# Shaping a nanobody against a bacterial methyltransferase

The target was a bacterial methylated-DNA--[protein]-cysteine S-methyltransferase, or possibly one domain of it: MRQKLTPFQKAVYAATMEIPLGETRSYAWIARRIGSPKSSRAVGNALNKNPYAPFVPCHRVISSDGSLGGFRGGLVKKLRLLKQERKFSRAKKSMVVSR

The starting binder was a 126-residue nanobody: QVQLQESGGGLVQPGSSLRLSCAASGFTYDDDMEHWVRQAPGKGPEWVSIIIDVIGSTNYATSVKGRFSISRDNPSKTLYLQMNSLRPEDSAVYYCARARPGSGVDPLGNLEFDYRGQGTQVTVSS

Computed backbone of the complex, before any changes:
């Protein structure tokens, strides 16, 4: 399955893959990370078209005010994924604390 | 039909390096997403790494990040996994995999992948 991506889409998806499991970043953060700080709306459009979910974890991108923004699978699914990832991240930390 | 062949495994000491290879044959090798998955005896499959070559990005399971490196030779379509600083807990059969259409990755390890090879055994023991 080969996708034809614009350079902008490639940059957005690459920056999105940098977001660790259990964390979130804003659309504005992505825009700044790719060198186009005024492009937050275009970032949102690119993420809405993401053909690599969940490996390009667009569900981890939220609005700067902490609200969920959009998600092609619906906001209930986005929240559930984020909650599951936080639980997984805390479980990993607990295992590392063991002697 | 797609046939995958993993190679490069072996018996090594802790701290060693190995480079795994995955050769593909058949007609359907324009897959953007390629994975390494491993399975230890008596355990379920564990996702290890992904490369999405069209965007030039990779990612890794936390257990291997910083030690393993996935890459692809685009002309030959050969997938590689460079494994450094190997530990006994890395011992497993390693498979290259393609995601099935509509399949997803659950961060909690409920993975669904299309395995087409026999895998290559990696054993790390003193």
């Amino acid at each position: 399955m080969r996708q034809k991506l614009t350079p902008f889409q490639k940059a957005v998806y690459a920056a999105t893959m940098e977001i660790p499991l259990g964390e979130t970043r804003s659309y504005a953060w992505i825009a700044r990370r790719i060198g186009s700080p005024k492009s937050s709306r275009a970032v949102g459009n690119a993420l809405n078209k993401n053909p690599y979910a969940p490996f390009v974890p667009c569900h981890r991108v939220i609005s700067s005010d902490g609200s969920l923004g959009g998600f092609r699978g619906g906001l209930v699914k986005k929240l559930r994924l984020l909650k599951q990832e936080r639980k997984f991240s805390r479980a990993k930390k607990s295992m590392v604390v063991s002697r | 039909q797609v046939q995958l062949q993993e190679s490069g495994g072996g018996l090594v000491q802790p701290g060693s390096s190995l480079r795994l290879s995955c050769a593909a044959s058949g007609f359907t090798y324009d897959d953007d997403m390629e994975h390494w998955v491993r399975q230890a005896p008596g355990k379920g499959p564990e996702w290890v790494s992904i490369i999405i070559d069209v965007i030039g990005s990779t990612n890794y399971a936390t257990s291997v990040k910083g030690r393993f490196s996935i890459s692809r030779d685009n002309p030959s379509k050969t997938l590689y996994l460079q494994m450094n600083s190997l530990r006994p807990e890395d011992s497993a059969v390693y498979y290259c995999a393609r995601a099935r259409p509509g399949s997803g990755v659950d961060p909690l390890g409920n993975l669904e992948f299309d395995y087409r090879g026999q895998g290559t055994q990696v054993t790390v023991s003193s």

Every structure and every effect on binding here was a computational prediction, not a measurement. Numbering is sequential along each chain and follows no antibody scheme.

The site combined the target's N-terminus, a helix bearing K10, Y13 and M17, and a loop bearing Y52 and F55. Initially, the binder's CDR1 met the N-terminus and the loop, CDR2 lay against the helix and the loop, and CDR3 reached target F88. Each trial mutated the incumbent, the best binder so far, and was compared with it.

## CDR2 and the target helix

Trial 1 combined D30Y and I52F. D30 had formed a salt bridge with target R2, and I52 had rested against target M17 and Y52. The predicted verdict was a severely impaired binder, and the starting design stayed. No reliable pose emerged, so lost charge pairing and crowding by the new ring were only possible explanations.

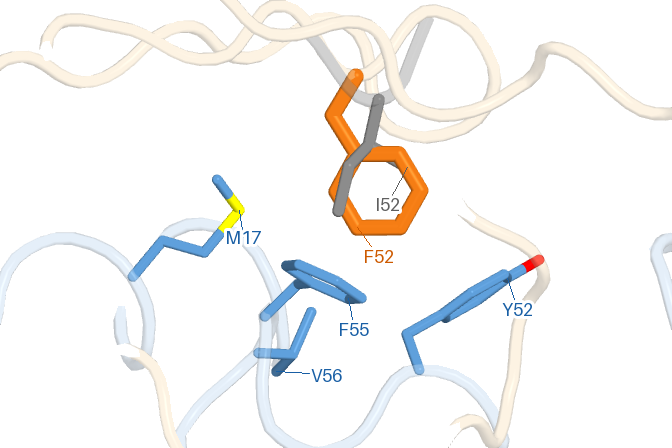
I52F near target M17, Y52 and F55, with the old side chain gray, the new one orange and target residues blue. Each close-up shows one of several predicted models, with close polar atoms joined by dashes; the text goes by what most predictions agree on, which may be fewer bonds.

Trial 2 made V54I, I55L and G102N. V54 had touched target L5 and Y52, I55 had touched target K10 and Y13, and G102 had lacked a stable partner. Introducing these mutations raised predicted binding, and the variant became the incumbent. I54 now met target L5 and K10, L55 added target Y52, and N102 stayed free. Binder W47 and F113 gained target F55, although binder D53 lost its salt bridge to target R2. Better hydrophobic fit plausibly outweighed that loss.

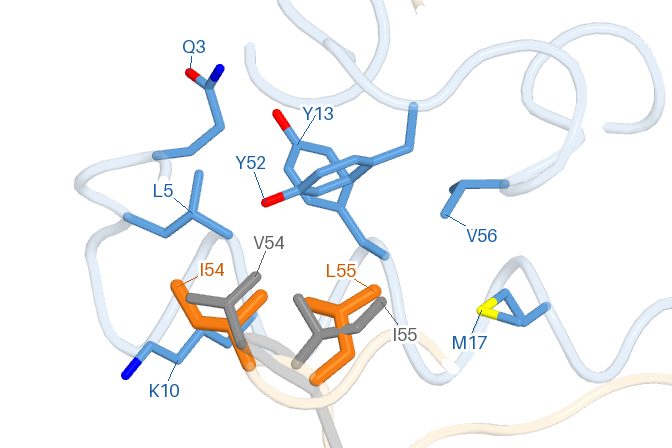
V54I and I55L among target L5, K10, Y13 and Y52.

Trial 3 tried L55V, D106N and L108W. L55 had contacted target K10, Y13 and Y52, D106 had paired with target R80, and L108 had touched target L21. Afterward, modelled affinity was about level with the incumbent, which was retained. In a shifted pose, V55 met target Y13, A14 and Y52, while W108 met target L81, E85 and F88. The new packing may have offset the lost salt bridge.

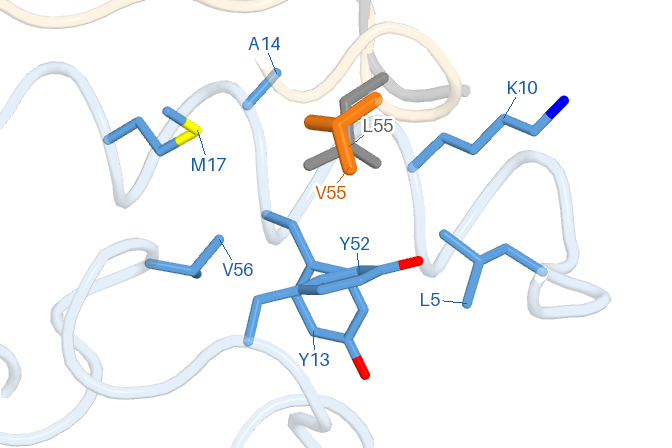
L55V beside target Y13, A14 and Y52.

Trial 4 brought together D32E, L55W and L111G. D32 had made polar contacts with target R2, Q3 and Y52, L55 had lain against the target helix, and L111 had covered target P54 and F55. The computed binding outlook was strongly negative, and the mutations were dropped. The binder could not be placed with confidence. Tryptophan may have been too bulky, or the longer glutamate may have disturbed the polar network.

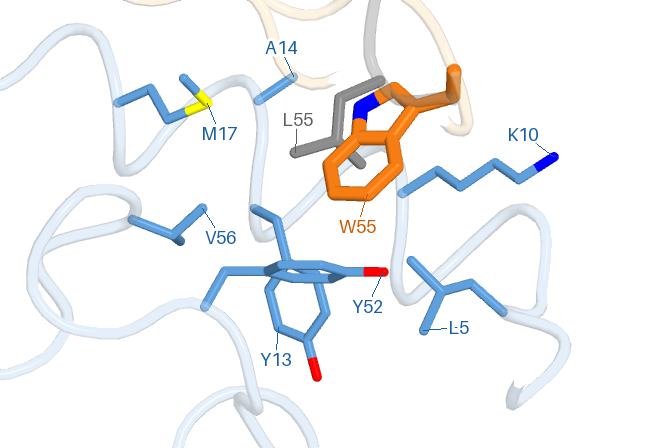
L55W with target K10, Y13, M17 and Y52.

Trial 5 tested L55E, P101I and L108I. L55 had sat against target K10, Y13 and Y52, P101 had grazed target P51 and A53, and L108 had met target L21. The variant was predicted to be a much poorer binder and was set aside. Its pose was uncertain, but placing a carboxylate in a largely nonpolar patch could have been costly, even with a lysine nearby.

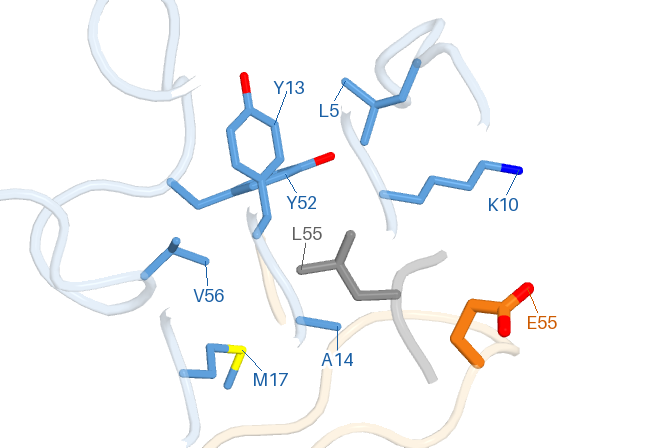
L55E laid onto the earlier pose, near target K10, Y13 and Y52.

Trial 6 made I54V, N102G and D106G. I54 had touched target L5 and K10, N102 had been free, and D106 had paired with target R80. These mutations left predicted binding essentially intact and were not adopted. V54 only brushed its neighbors, and binder P107 traded target P54 for F88. The salt bridge to target R80 again seemed dispensable.

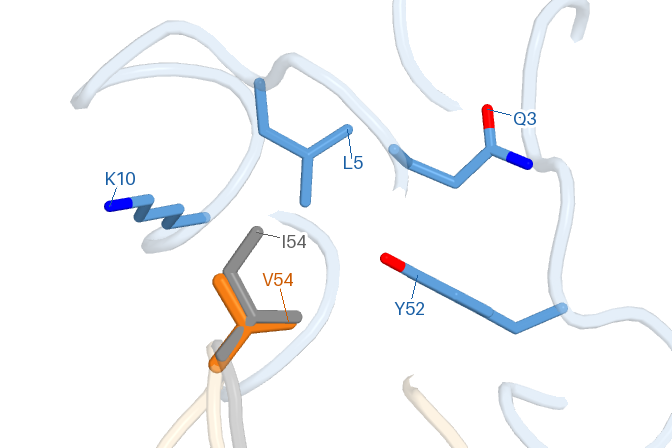
I54V beside target L5, K10 and Y52.

## CDR1 and the flanks of the site

Trial 7 combined D30Y, T58W and N59Y. D30 had paired with target R2, while T58 and N59 had skimmed target M17. After these mutations, expected affinity fell far below that of the incumbent, which stayed. No dependable pose was found. The recurrence of D30Y cast suspicion on it, though the added aromatic rings could also have crowded the target helix.

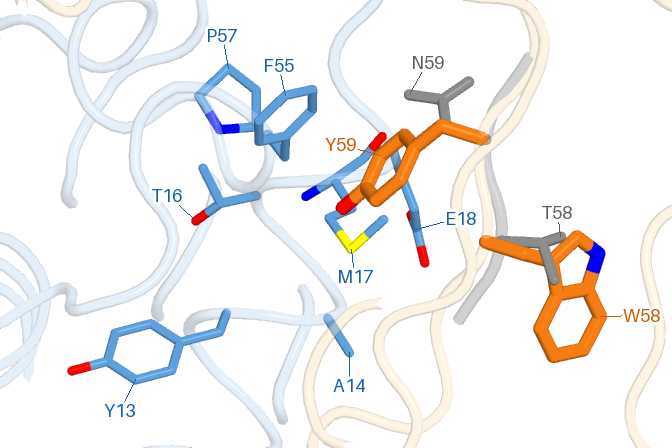
T58W and N59Y laid onto the earlier pose, near target M17 and E18.

Trial 8 introduced M33V, S57L and T58R. M33 had leaned on target Y52, S57 had contacted target M17, and T58 had just reached that methionine. The modelled outlook was sharply negative, and none was kept. With no trustworthy pose, the cause remained open. A short, branched valine might have failed to span the gap that methionine had filled.

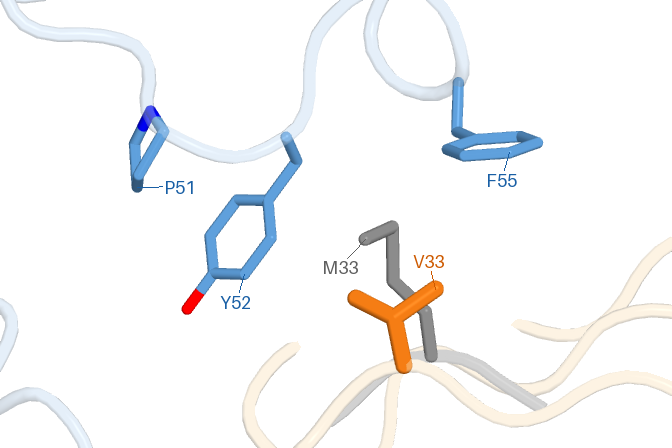
M33V near target P51, Y52 and F55.

Trial 9 tried I54W, P101D and L108W. I54 had met target L5 and K10, P101 had grazed target P51 and A53, and L108 had touched target L21. The computed verdict was a greatly impaired binder, which was discarded. Its placement was unresolved. Since trial 3 had accommodated L108W, bulk at binder position 54 or charge at 101 seemed the likelier cause.

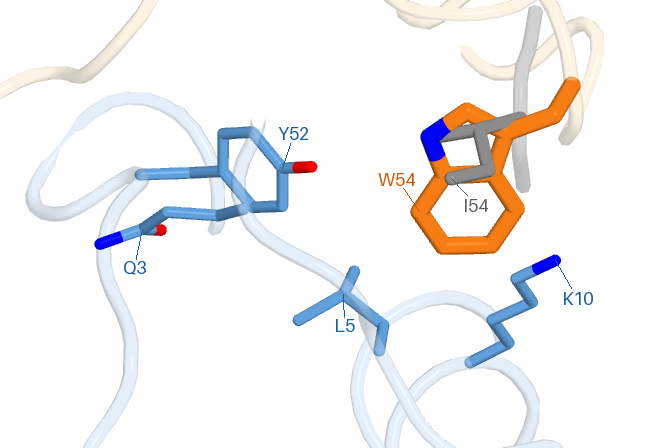
I54W among target Q3, L5, K10 and Y52.

Trial 10 made S103N, L108I and L111G. S103 had lacked a lasting contact, L108 had met target L21, and L111 had covered target P54 and F55. Introducing them left predicted binding about the same, so the incumbent stood. I108 added target Q84 and F88, and binder P107 reached target F55, perhaps compensating for the contacts G111 gave up. This tolerance suggested that the other mutations had driven the losses in trials 4 and 5.

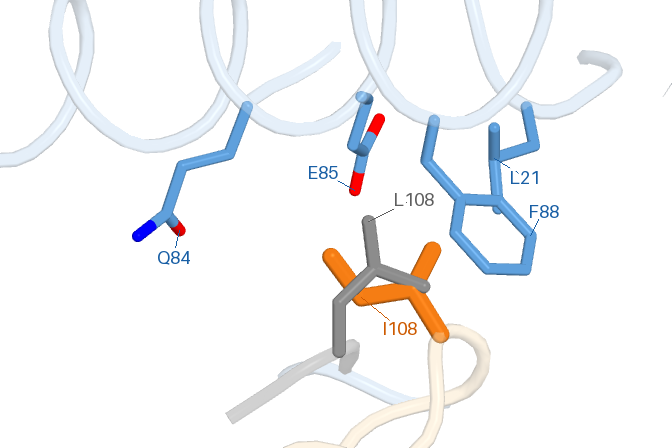
L108I beside target L21, Q84, E85 and F88.

Trial 11 tested D31S, I50P and L108D. D31 had hydrogen-bonded to the backbone of target M1, I50 had pressed against target F55, and L108 had touched target L21. The variant showed a large loss in modelled affinity and was dropped. No pose was convincing. Proline could have distorted the strand leading into CDR2, and aspartate was probably a poor match for a hydrophobic partner.

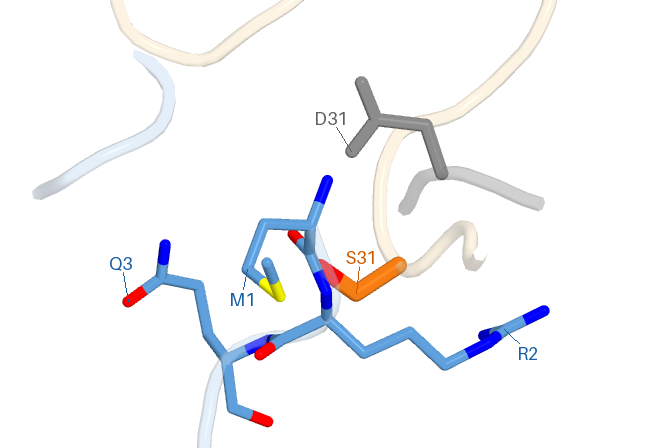
D31S laid onto the earlier pose, near target M1, R2 and Q3.

## CDR3 and the target's aromatic loop

Trial 12 combined A99S, S103T and E112D. A99 had touched target F55, while the others had made no persistent contact. The predicted outlook was positive, and this variant became the incumbent. S99 and D112 had no stable partners, and T103 only grazed target A53. Elsewhere, binder D31 and N102 gained backbone hydrogen bonds with target Y52 and P51, respectively, and binder V105 reached target F55. Binder D32 lost its salt bridge to target R2. The benefit was probably indirect, arising as the loops settled differently.

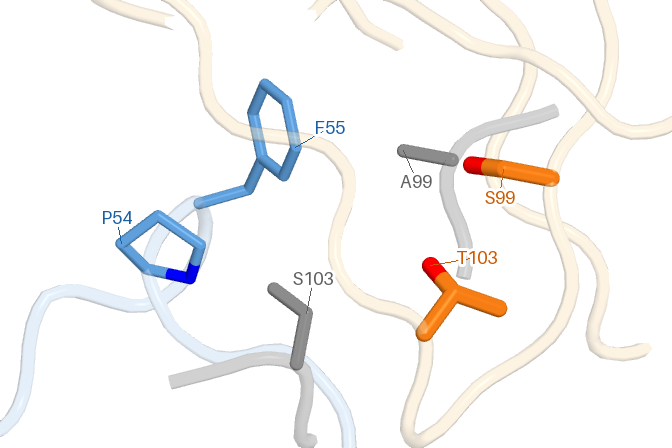
A99S and S103T near target P54 and F55.

Trial 13 made Y29D, I54V and T103S. Y29 had brushed target M1, I54 had contacted target L5, K10 and Y52, and T103 had skimmed target A53. The predicted verdict was a roughly equivalent binder, and nothing was carried forward. D29 settled against target M1, V54 made looser contacts, and S103 had none. As in trial 6, valine appeared adequate at binder position 54.

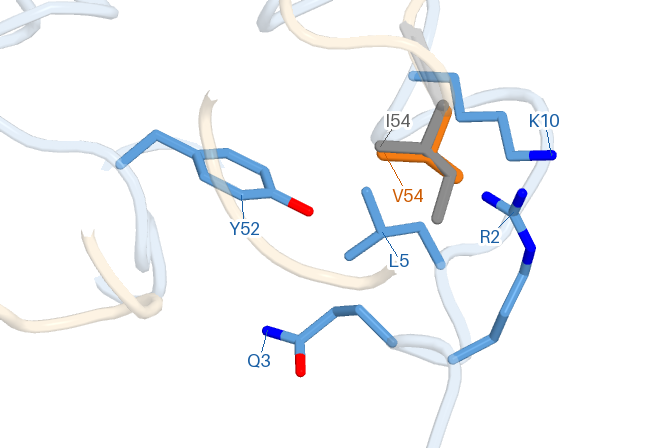
I54V with target L5, K10 and Y52.

## Around target M17 and Y52

Trial 14 paired S57F with T58S. S57 had rested on target M17, which T58 had touched only lightly. Introducing the pair greatly lowered predicted binding, and the incumbent stayed. F57 reached target M17 and V56, but the pose moved. Binder D31 lost its bond to target Y52, binder M33 left target F55, and binder I52 left target M17. The ring may have made room for itself by displacing the binder.

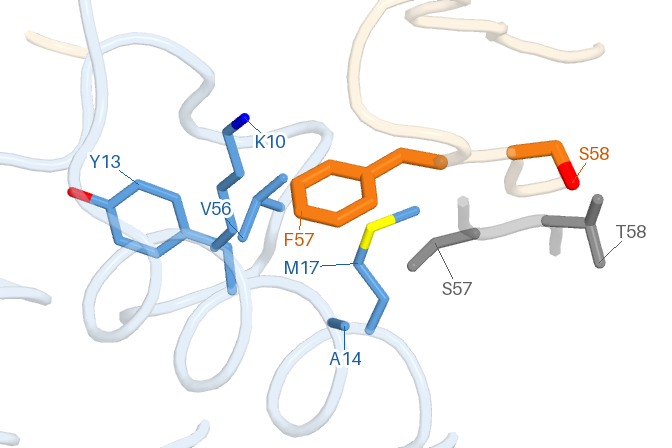
S57F and T58S near target Y13, M17 and V56.

Trial 15 tried D53P and G104N, at positions that had held no steady contact with the target. Afterward, the binder showed a gain in computed affinity and became the incumbent. Neither new residue engaged the target, so contacts did not explain the result. Adding proline and removing glycine both restrict a backbone, which might have favored the bound loop shapes.

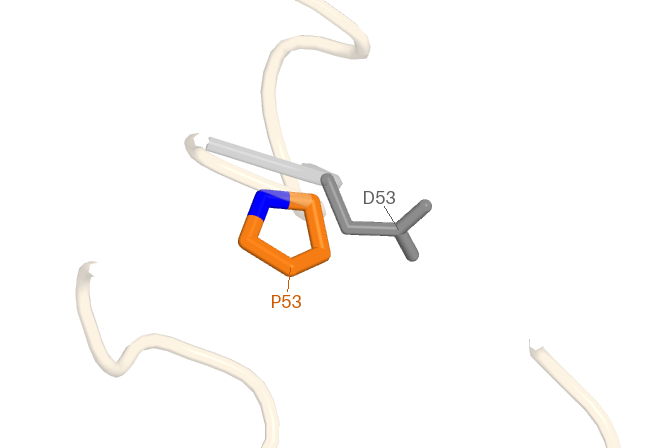
D53P, with no target residue close enough to be drawn.

Trial 16 made I52F, T58S and P107H. I52 had contacted target M17 and Y52, T58 had grazed target M17, and P107 had lain on target F55. The modelled outlook was negative, and the variant was set aside. F52 added target V56, and H107 hydrogen-bonded to target R60 and E85. However, binder D31 and I54 lost contacts with target Y52, and binder L108 left target L21. The larger side chains apparently disrupted more than they contributed.

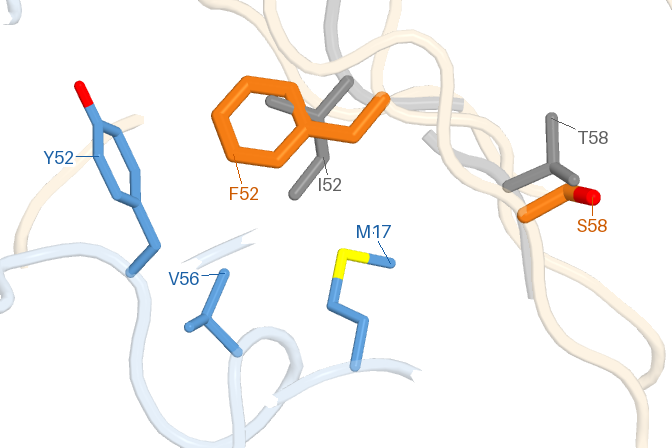
I52F and T58S beside target M17, Y52 and V56.

Trial 17 combined I52M, L55Y and N102V. I52 had met target M17 and Y52, L55 had met target K10 and Y13, and N102 had hydrogen-bonded to target P51 and R72. The computed verdict was a much weaker binder, which was not kept. The pose shifted, with M52 retaining its partners and Y55 moving to target A14. V102 preserved the backbone bond but lost target R72. Aromatic bulk and the missing polar side chain could both have mattered.

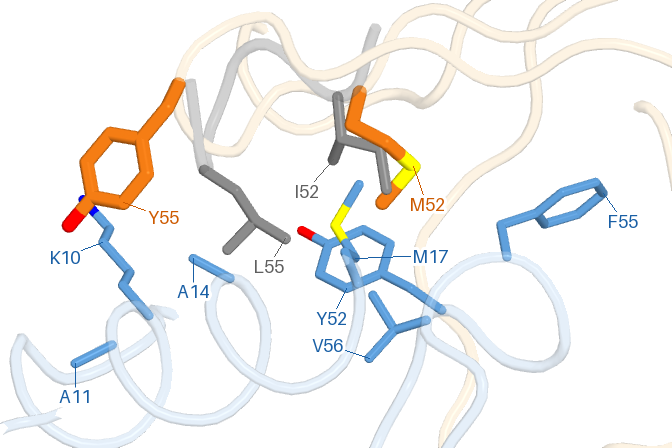
I52M and L55Y among target K10, A14, M17 and Y52.

Trial 18 tested D30R, L55G and N59Y. D30 had brushed target R2, L55 had contacted target K10 and Y13, and N59 had hydrogen-bonded to the backbone of target M17. Introducing these mutations sharply lowered expected binding, and the incumbent remained. No reliable pose emerged. Repulsion from target R2, lost packing and a broken hydrogen bond were all plausible causes.

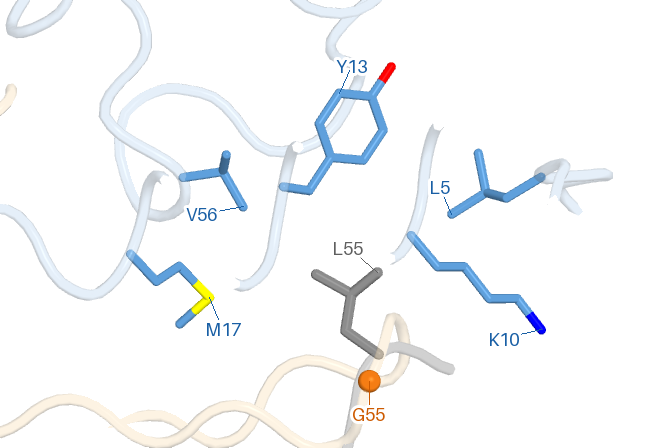
L55G laid onto the earlier pose, near target K10, Y13 and M17.

## The whole interface

The best design came from trial 15 and was predicted to bind far better than the start. It carried D53P, V54I, I55L, A99S, G102N, S103T, G104N and E112D.

Its sequence was: QVQLQESGGGLVQPGSSLRLSCAASGFTYDDDMEHWVRQAPGKGPEWVSIIIPILGSTNYATSVKGRFSISRDNPSKTLYLQMNSLRPEDSAVYYCARSRPNTNVDPLGNLDFDYRGQGTQVTVSS

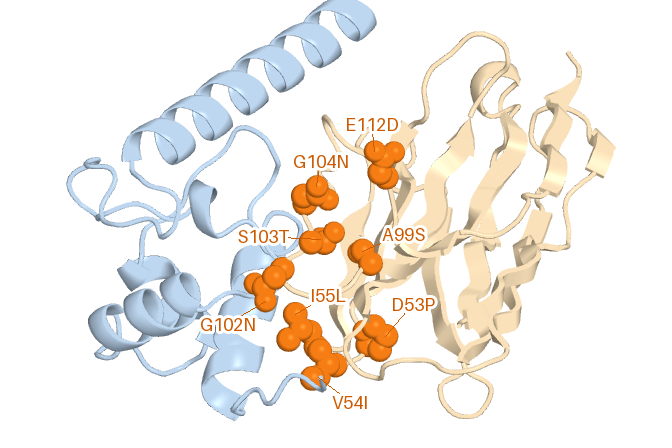
The final complex, with the target pale blue, the binder pale orange and side chains that differ from the start as orange spheres.

Because mutations always came in groups, preferences at single positions remained inferences. The predictions favored hydrophobic cover for target Y52 and F55, supplied by binder M33, W47, I50, I52, P101, V105 and P107. They favored aliphatic side chains beside the target helix: isoleucine or valine at binder position 54, and leucine or a close relative at 55. Small binder S57 suited target M17, while binder position 108 accepted hydrophobic residues of several sizes.

Around this core, the favored design used polar binder D31, N59, R100 and N102 for hydrogen bonds, mostly to the target backbone, and its P53 and N104 may have steadied the loops. Several salt bridges appeared expendable, although every variant replacing binder D30 fared much worse. On the binder, the predictions argued against aromatic bulk at 52, 54, 55, 57 and 59, acidic residues at 55, 101 and 108, glycine at 55, and proline at 50. They favored modest changes in shape that preserved the packing around target M17, Y52 and F55.